The target is a PLAT domain-containing protein from Ignavibacteriota.

Target sequence: MSSFGERVQLFWGSIDGSDGTGGSARETDGFLTVTLSGKDESWTYATAKITSSERGGSEVLGQLTWAYSAQQNFMKHISLTVPVKRGESFHVDWSDKREAKWITARLLWTPLLP

Starting binder sequence: NSLLELDQKEPPKVNIRKEIEEGHSVLVVDVVTASGRLFAHSAVYGTKEDLEKIKEMILDQLKEQFVNTTLVKKELEEFIARQ

Structure prediction before any mutation:
């Protein structure tokens, strides 16, 4: 029977200075959780698109979109969890963004052990 | 009969709802595959003026999620009008 392994943080940082991040081929099946977190100081729009490198190309596993206007002292978090198979690599692309100075992305991997 | 075969046969389902979070109205758009997996999750909130400025970008992103945007556009426009 399967059980969850140790949760691993793969990335935690601003999306303003980069267009994405990725992970190497997974050693197990598991779940990738992507969270976008933002402080409400200006207009913000950001999309995180999750793709797998399976099948010789890319397959979109999911997408997380955040759009809001500034509201003081209002911190928001949105997230999406997608399954990823053993042997797959993945990429999370957030190049489609606007006014994203105060948005961070966090990627957590939860392995599913045999 | 596999979950992959079901997803190939049937289009994803769009769930659109309004939620209240810490006193703010939030429009939530979920795209769920035929097999029941959450494929895309979008949260939209802000003033009427600000949302009008980014409305088309939001709709463009939702079109990329393989959904019929006519209903989503109507719901988004109605949500914005009430802000």
């Amino acid at each position: 029977m399967s059980s969850f392994g140790e949760r691993v943080q793969l990335f935690w940082g601003s999306i303003d200075g980069s267009d994405g991040t990725g992970g190497s081929a997974r050693e197990t099946d598991g779940f990738l959780t992507v969270t976008l977190s933002g402080k409400d100081e200006s207009w913000t729009y950001a999309t995180a698109k999750i793709t797998s490198s399976e099948r010789g190309g890319s397959e979109v596993l999911g997408q997380l979109t955040w759009a809001y206007s500034a509201q003081q002292n209002f911190m928001k978090h949105i997230s999406l969890t997608v399954p990823v198979k053993r042997g797959e690599s993945f990429h999370v692309d957030w190049s489609d963004k606007r006014e994203a100075k105060w948005i961070t992305a966090r990627l957590l991997w939860t392995p599913l052990l045999p | 009969n596999s979950l992959l075969e079901l997803d190939q046969k049937e289009p994803p389902k769009v769930n659109i709802r309004k939620e209240i979070e810490e006193g703010h109205s939030v429009l939530v758009v979920d795209v769920v595959t035929a097999s029941g997996r959450l494929f895309a999750h979008s949260a939209v909130y802000g003033t009427k003026e600000d949302l009008e400025k980014i409305k088309e970008m939001i709709l463009d992103q939702l079109k990329e999620q393989f959904v019929n945007t006519t209903l989503v556009k109507k719901e988004l426009e109605e949500f914005i009008a009430r802000q």

All structures and binding effects described here are computed, not measured in a laboratory.

## Round 1: D50E

The starting binder is the first reference, the best design so far. Its D50, in helix 2, lies against target W43 and hydrogen-bonds to target S69. With D50E, predicted binding is essentially unchanged, and the reference stays. The longer glutamate only grazes target S42, W43 and Q71, which suggests that the aspartate's hydrogen bond is dispensable here.

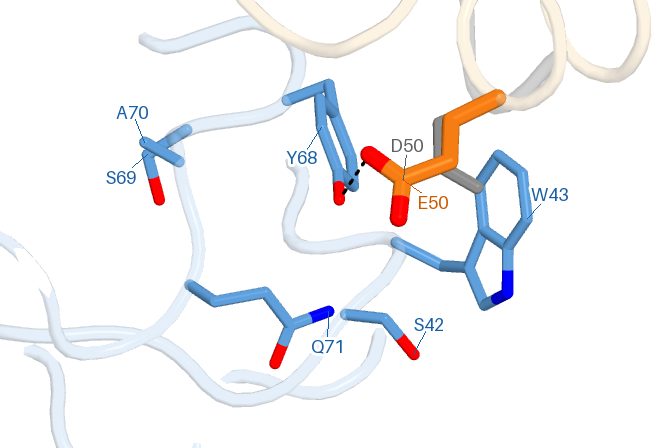
D50E near target S42, W43, S69 and Q71, with the old side chain gray, the new one orange and target residues blue. Here and below, any dashes link polar atoms that lie close in one sampled model; only those that persist from model to model count as bonds in the text.

## Round 2: V44I

Binder V44, in strand 3, just brushes target A67. V44I is predicted to be harmless, but is not kept. Isoleucine makes the same faint contact, so its extra carbon apparently finds nothing to fill.

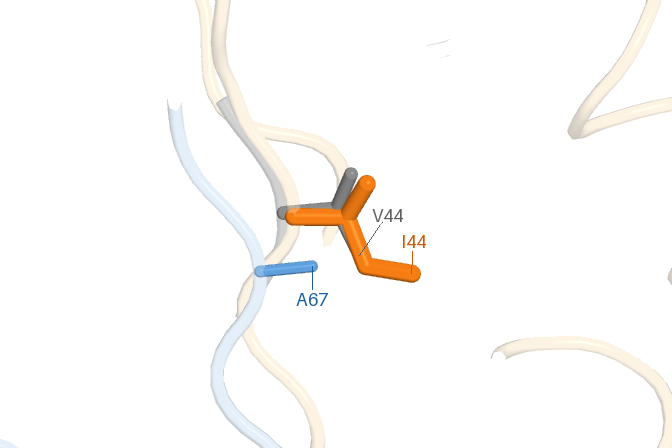
V44I beside target A67.

## Round 3: F39L

Binder F39, in strand 3, rests on target V60, L61 and G62, and its backbone pairs with target Q63. F39L gives a poorer predicted binder, which cannot be placed reliably on the target. Leucine may be too small to cover this patch as the flat ring does.

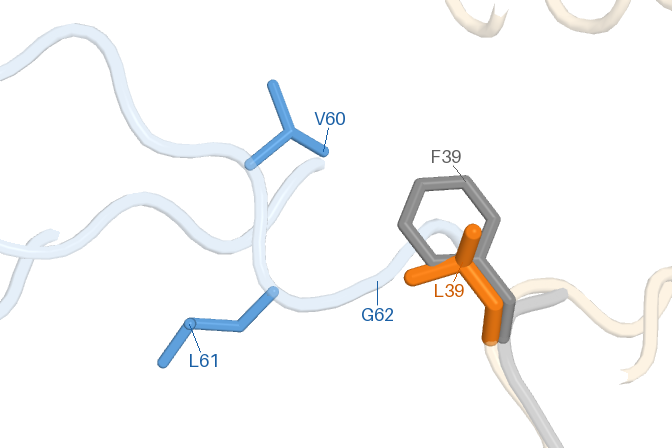
F39L with target V60, L61 and G62.

## Round 4: F39M/A43L

F39M again replaces that ring, while A43L changes a binder residue whose backbone pairs with target T65 and A67. Predicted binding is sharply reduced, and no trustworthy pose emerges. Loss of the ring or crowding by the leucine could be responsible, but the two cannot be separated.

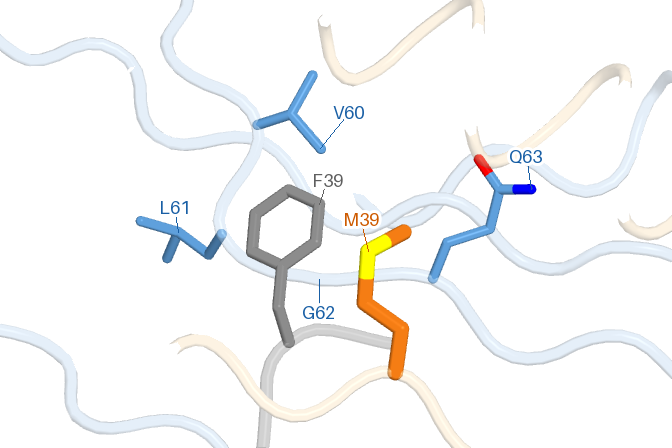
F39M, laid onto the earlier pose, with target V60, L61, G62 and Q63.

## Round 5: A40Q/S42Q

Both replacements fall in binder strand 3, where A40 touches target Q63 and S42 grazes target T65. A40Q/S42Q is a better predicted binder and becomes the reference.

The pose shifts, with the strand pairing sliding by one residue. Binder positions 38, 40, 42 and 44 now make the backbone hydrogen bonds in place of 39, 41, 43 and 45. Q40 pairs with target Q63 and T65 and lies against L64. Q42 pairs with target T65 and A67, reaches I78 and hydrogen-bonds to K76. Glutamine offers both a nonpolar stem and a polar tip, which probably suits this mixed surface, though neither replacement can be credited alone.

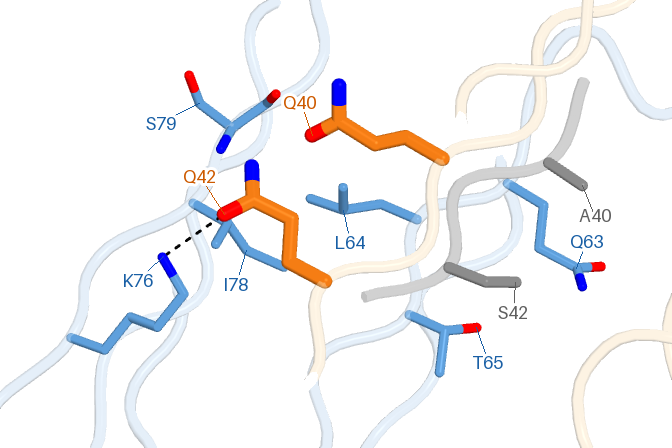
A40Q/S42Q, with the old binder laid onto the new pose, near target Q63, L64, T65, K76 and I78.

## Round 6: K9L

Binder K9, in helix 1, has no stable contact with the target. K9L is predicted to be harmful and is dropped. Leucine makes none either, so the contacts do not explain the loss.

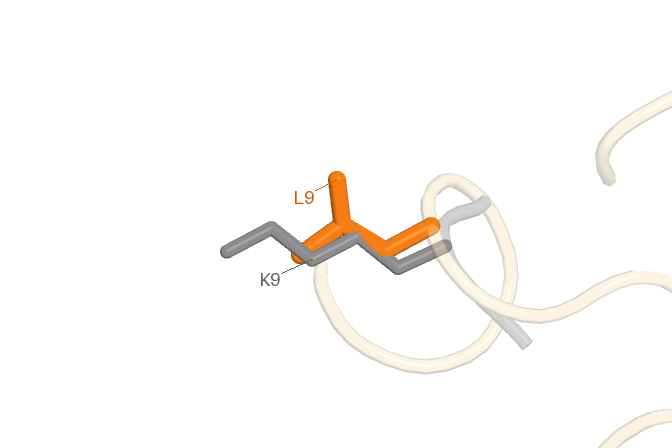
K9L, with no target residue close enough to draw.

## Round 7: S25G/V44A

Binder S25, in strand 2, makes no lasting target contact. V44 now pairs with target A67 and S69 and nestles against Y68, F74 and K76. S25G/V44A is a much poorer predicted binder. The pose shifts, A44 pairs with target T81 instead, and binder E21 loses its salt bridge to target K76. Alanine may be too small for the aromatic patch, and glycine may loosen the binder's sheet; either could contribute.

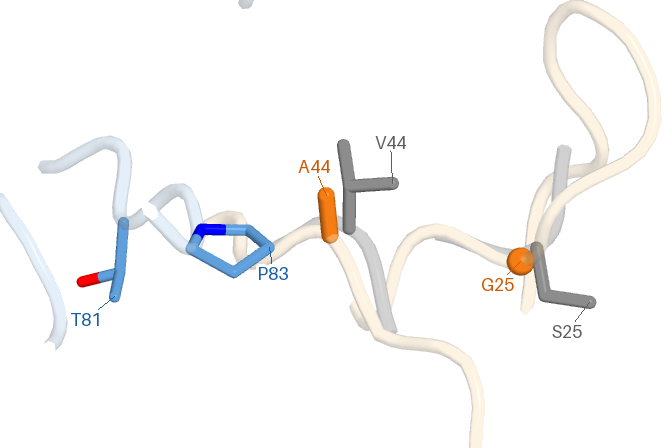
S25G/V44A, with the old binder laid onto the new pose, near target T81 and P83.

## Round 8: G46A/M57Y

Binder G46, in a loop, skims target A70, and M57, in helix 2, leans on target Y45. With G46A/M57Y, predicted binding is greatly reduced. The binder docks differently, with Y57 against target T33 and A46 making no stable contact. The loop may need glycine's flexibility, or tyrosine may be too bulky for the earlier pose.

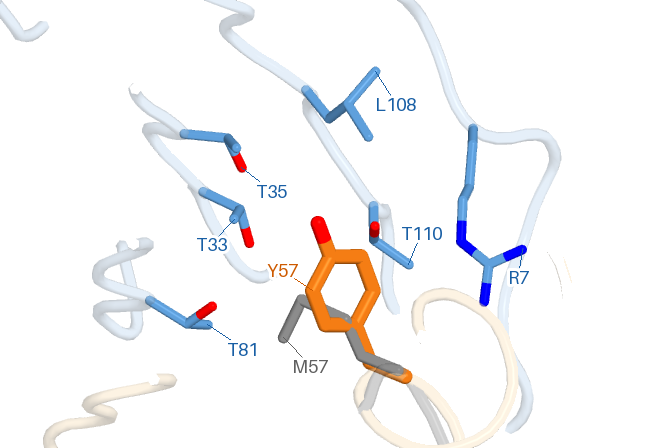
M57Y, with the old binder laid onto the new pose, near target T33, T35 and T81.

## Round 9: L38F

Binder L38 pairs through its backbone with target L61 and Q63 and sits against L80. L38F is predicted to be very harmful, and the variant has no dependable pose. The larger, rigid ring probably does not fit where leucine does, which could pry the strands apart.

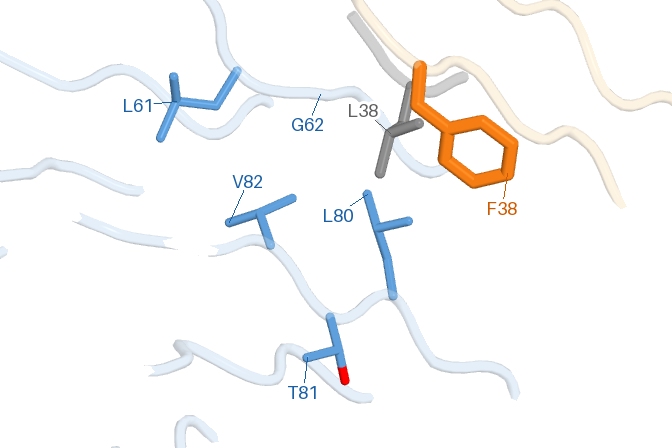
L38F among target L61, G62, L80 and V82.

## Round 10: K73E

Binder K73, in helix 3, has no persistent contact with the target. Predicted binding is improved by K73E, which joins the reference. E73 also stays clear of the target, while binder E22 regains a contact with target F74 that was lost in round 5. The charge reversal may act indirectly, but the contacts give no clear explanation.

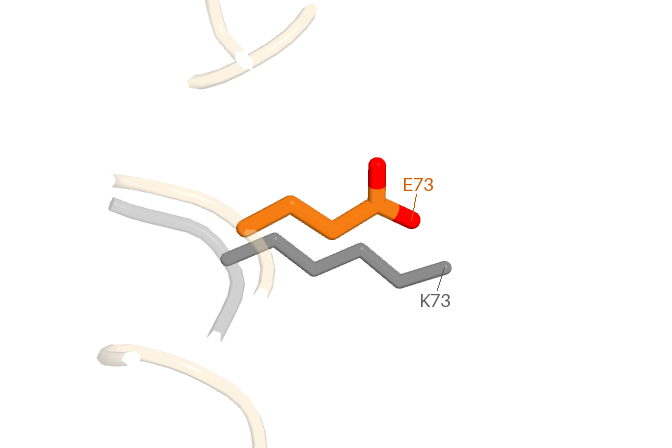
K73E, with no target residue within drawing range.

## Round 11: R37I/I54Q

Binder R37, in strand 3, lies along target L61, and I54, in helix 2, meets target W43. R37I/I54Q gives a far poorer predicted binder. The pose shifts, leaving I37 only grazing target V60 and Q54 only grazing target W43 and S69. Isoleucine lacks arginine's reach, and glutamine is a less hydrophobic partner for tryptophan, so either replacement might explain the loss.

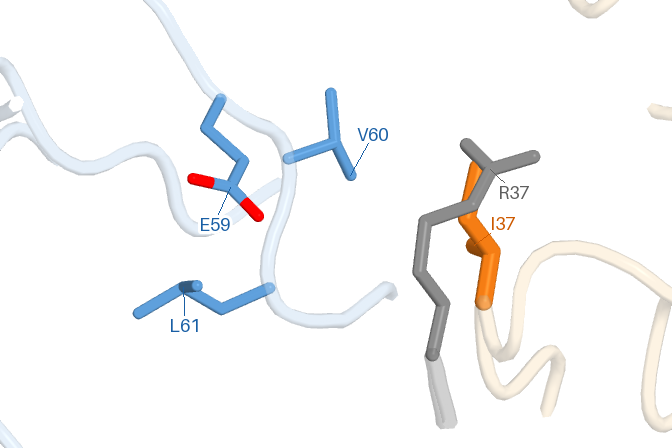
R37I near target E59, V60 and L61.

## Round 12: H41F

Binder H41, in strand 3, rests against target T65. H41F is predicted to be helpful and is carried forward. F41 keeps that contact, while binder R37 gains a hydrogen bond to the backbone of target V60 and binder M57 meets target A67. A nonpolar ring may cover the threonine's methyl group better, apparently outweighing a new proximity between like charges on binder E64 and target D96.

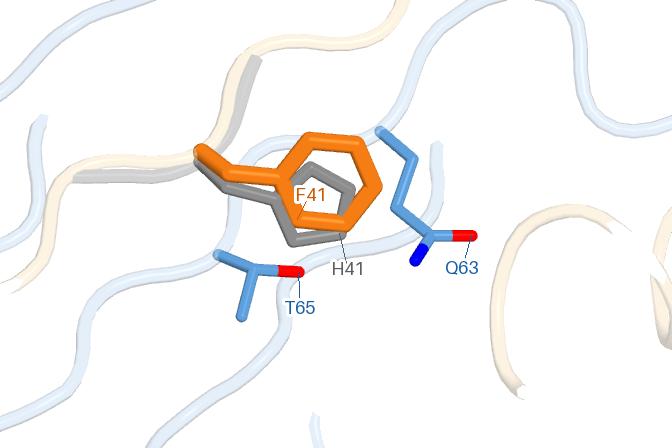
H41F beside target Q63 and T65.

## Round 13: Q65E

Binder Q65, in helix 2, touches target V60. Q65E reduces predicted binding substantially. E65 forms a salt bridge with target K49 instead, but binder R37 loses hold of target V60 and L61, and binder L4 leaves target E59. Binder E64 already pairs with that lysine in the reference, so a second acid may add little while disturbing nearby contacts.

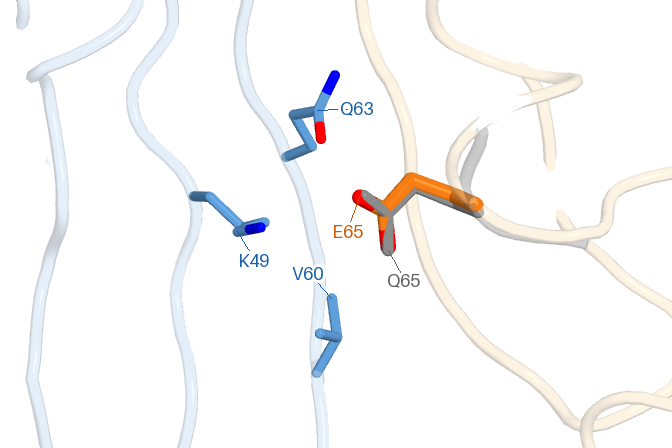
Q65E with target K49, V60 and Q63.

## Round 14: E21G

Binder E21, in strand 1, lies against target F74 and forms a salt bridge with target K76. E21G is a much poorer predicted binder. Glycine makes neither contact, and its flexibility may also weaken the strand.

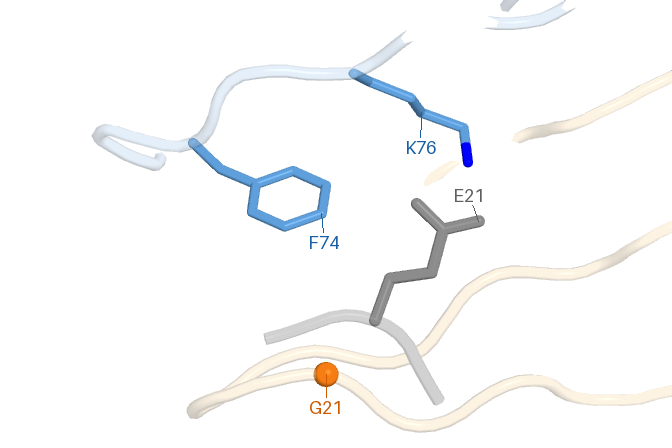
E21G near target F74 and K76.

## Round 15: Q40P

Binder Q40 pairs with target Q63 and T65 and contacts L64. Q40P is predicted to be strongly harmful. Proline touches target L64 and L80 and keeps the T65 pairing, but the Q63 pairing disappears. The likely cause is that proline has no backbone NH to donate, a defect that extra nonpolar contact does not seem to offset.

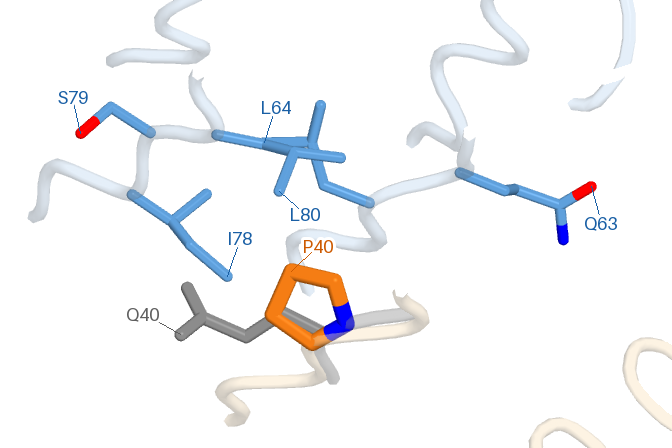
Q40P among target Q63, L64, I78 and L80.

## Round 16: F39M

Since the strand slid, binder F39 has rested on target Q63. With F39M alone, predicted binding is reduced. Methionine still touches that glutamine, but binder N1 and L4 lose target E59, and binder R37 loses its bond to target V60. The rigid ring may steady this end of the interface better than a flexible chain.

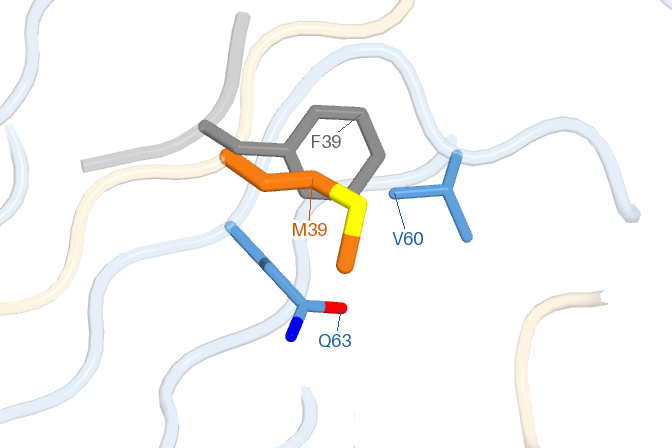
F39M beside target V60 and Q63.

## Round 17: N1Q

N1, at the binder's amino terminus, hydrogen-bonds to target E59. N1Q leaves predicted binding about the same and is not adopted. Q1 has no stable target contact, suggesting that this terminal hydrogen bond contributes little.

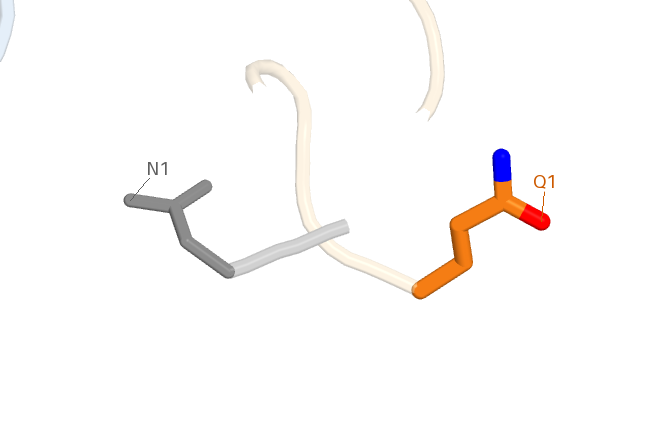
N1Q, with the old binder laid onto the new pose and no target residue close enough to draw.

## What the predictions favor

The best design, from round 12, carries A40Q/H41F/S42Q/K73E. It is a far better predicted binder than the starting design, and its interface is modelled with confidence.

Final binder sequence: NSLLELDQKEPPKVNIRKEIEEGHSVLVVDVVTASGRLFQFQAVYGTKEDLEKIKEMILDQLKEQFVNTTLVEKELEEFIARQ

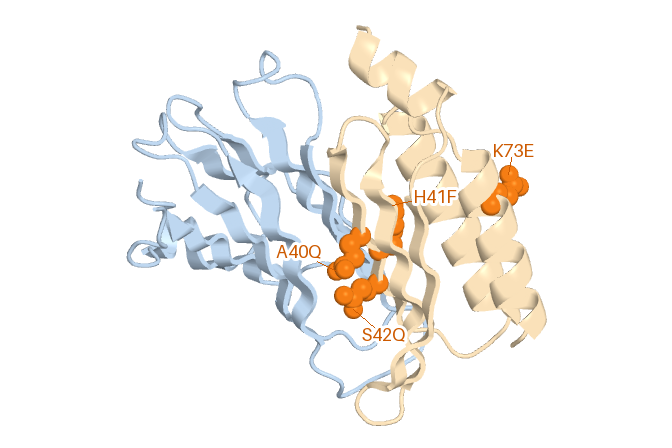
The final complex, with the target pale blue, the binder pale orange and side chains that differ from the start as orange spheres.

Above all, the predictions favor a binder strand that pairs, backbone to backbone, with target L61 through S69, using binder positions 38, 40, 42 and 44. Along it, they favor leucine at 38 against target L80, glutamines at 40 and 42 (introduced together) against target L64, K76 and I78, and phenylalanines at 39 and 41 over target Q63 and T65. Around the strand, they favor glutamate at binder 21 for target F74 and K76, and neutral glutamine at binder 65 beside target V60. Glutamate at binder 73 is also favored, for unclear reasons.

Binder R37, V44, I54 and M57 appear worth keeping, although the evidence comes from paired replacements. Binder positions 1 and 50 tolerated conservative changes, the latter before the strand slid.

The predictions argue against proline in the paired strand, a ring at binder 38, leucine or methionine at 39, glycine at 21, leucine at 9, and a second acid at 65, even though it gains a salt bridge.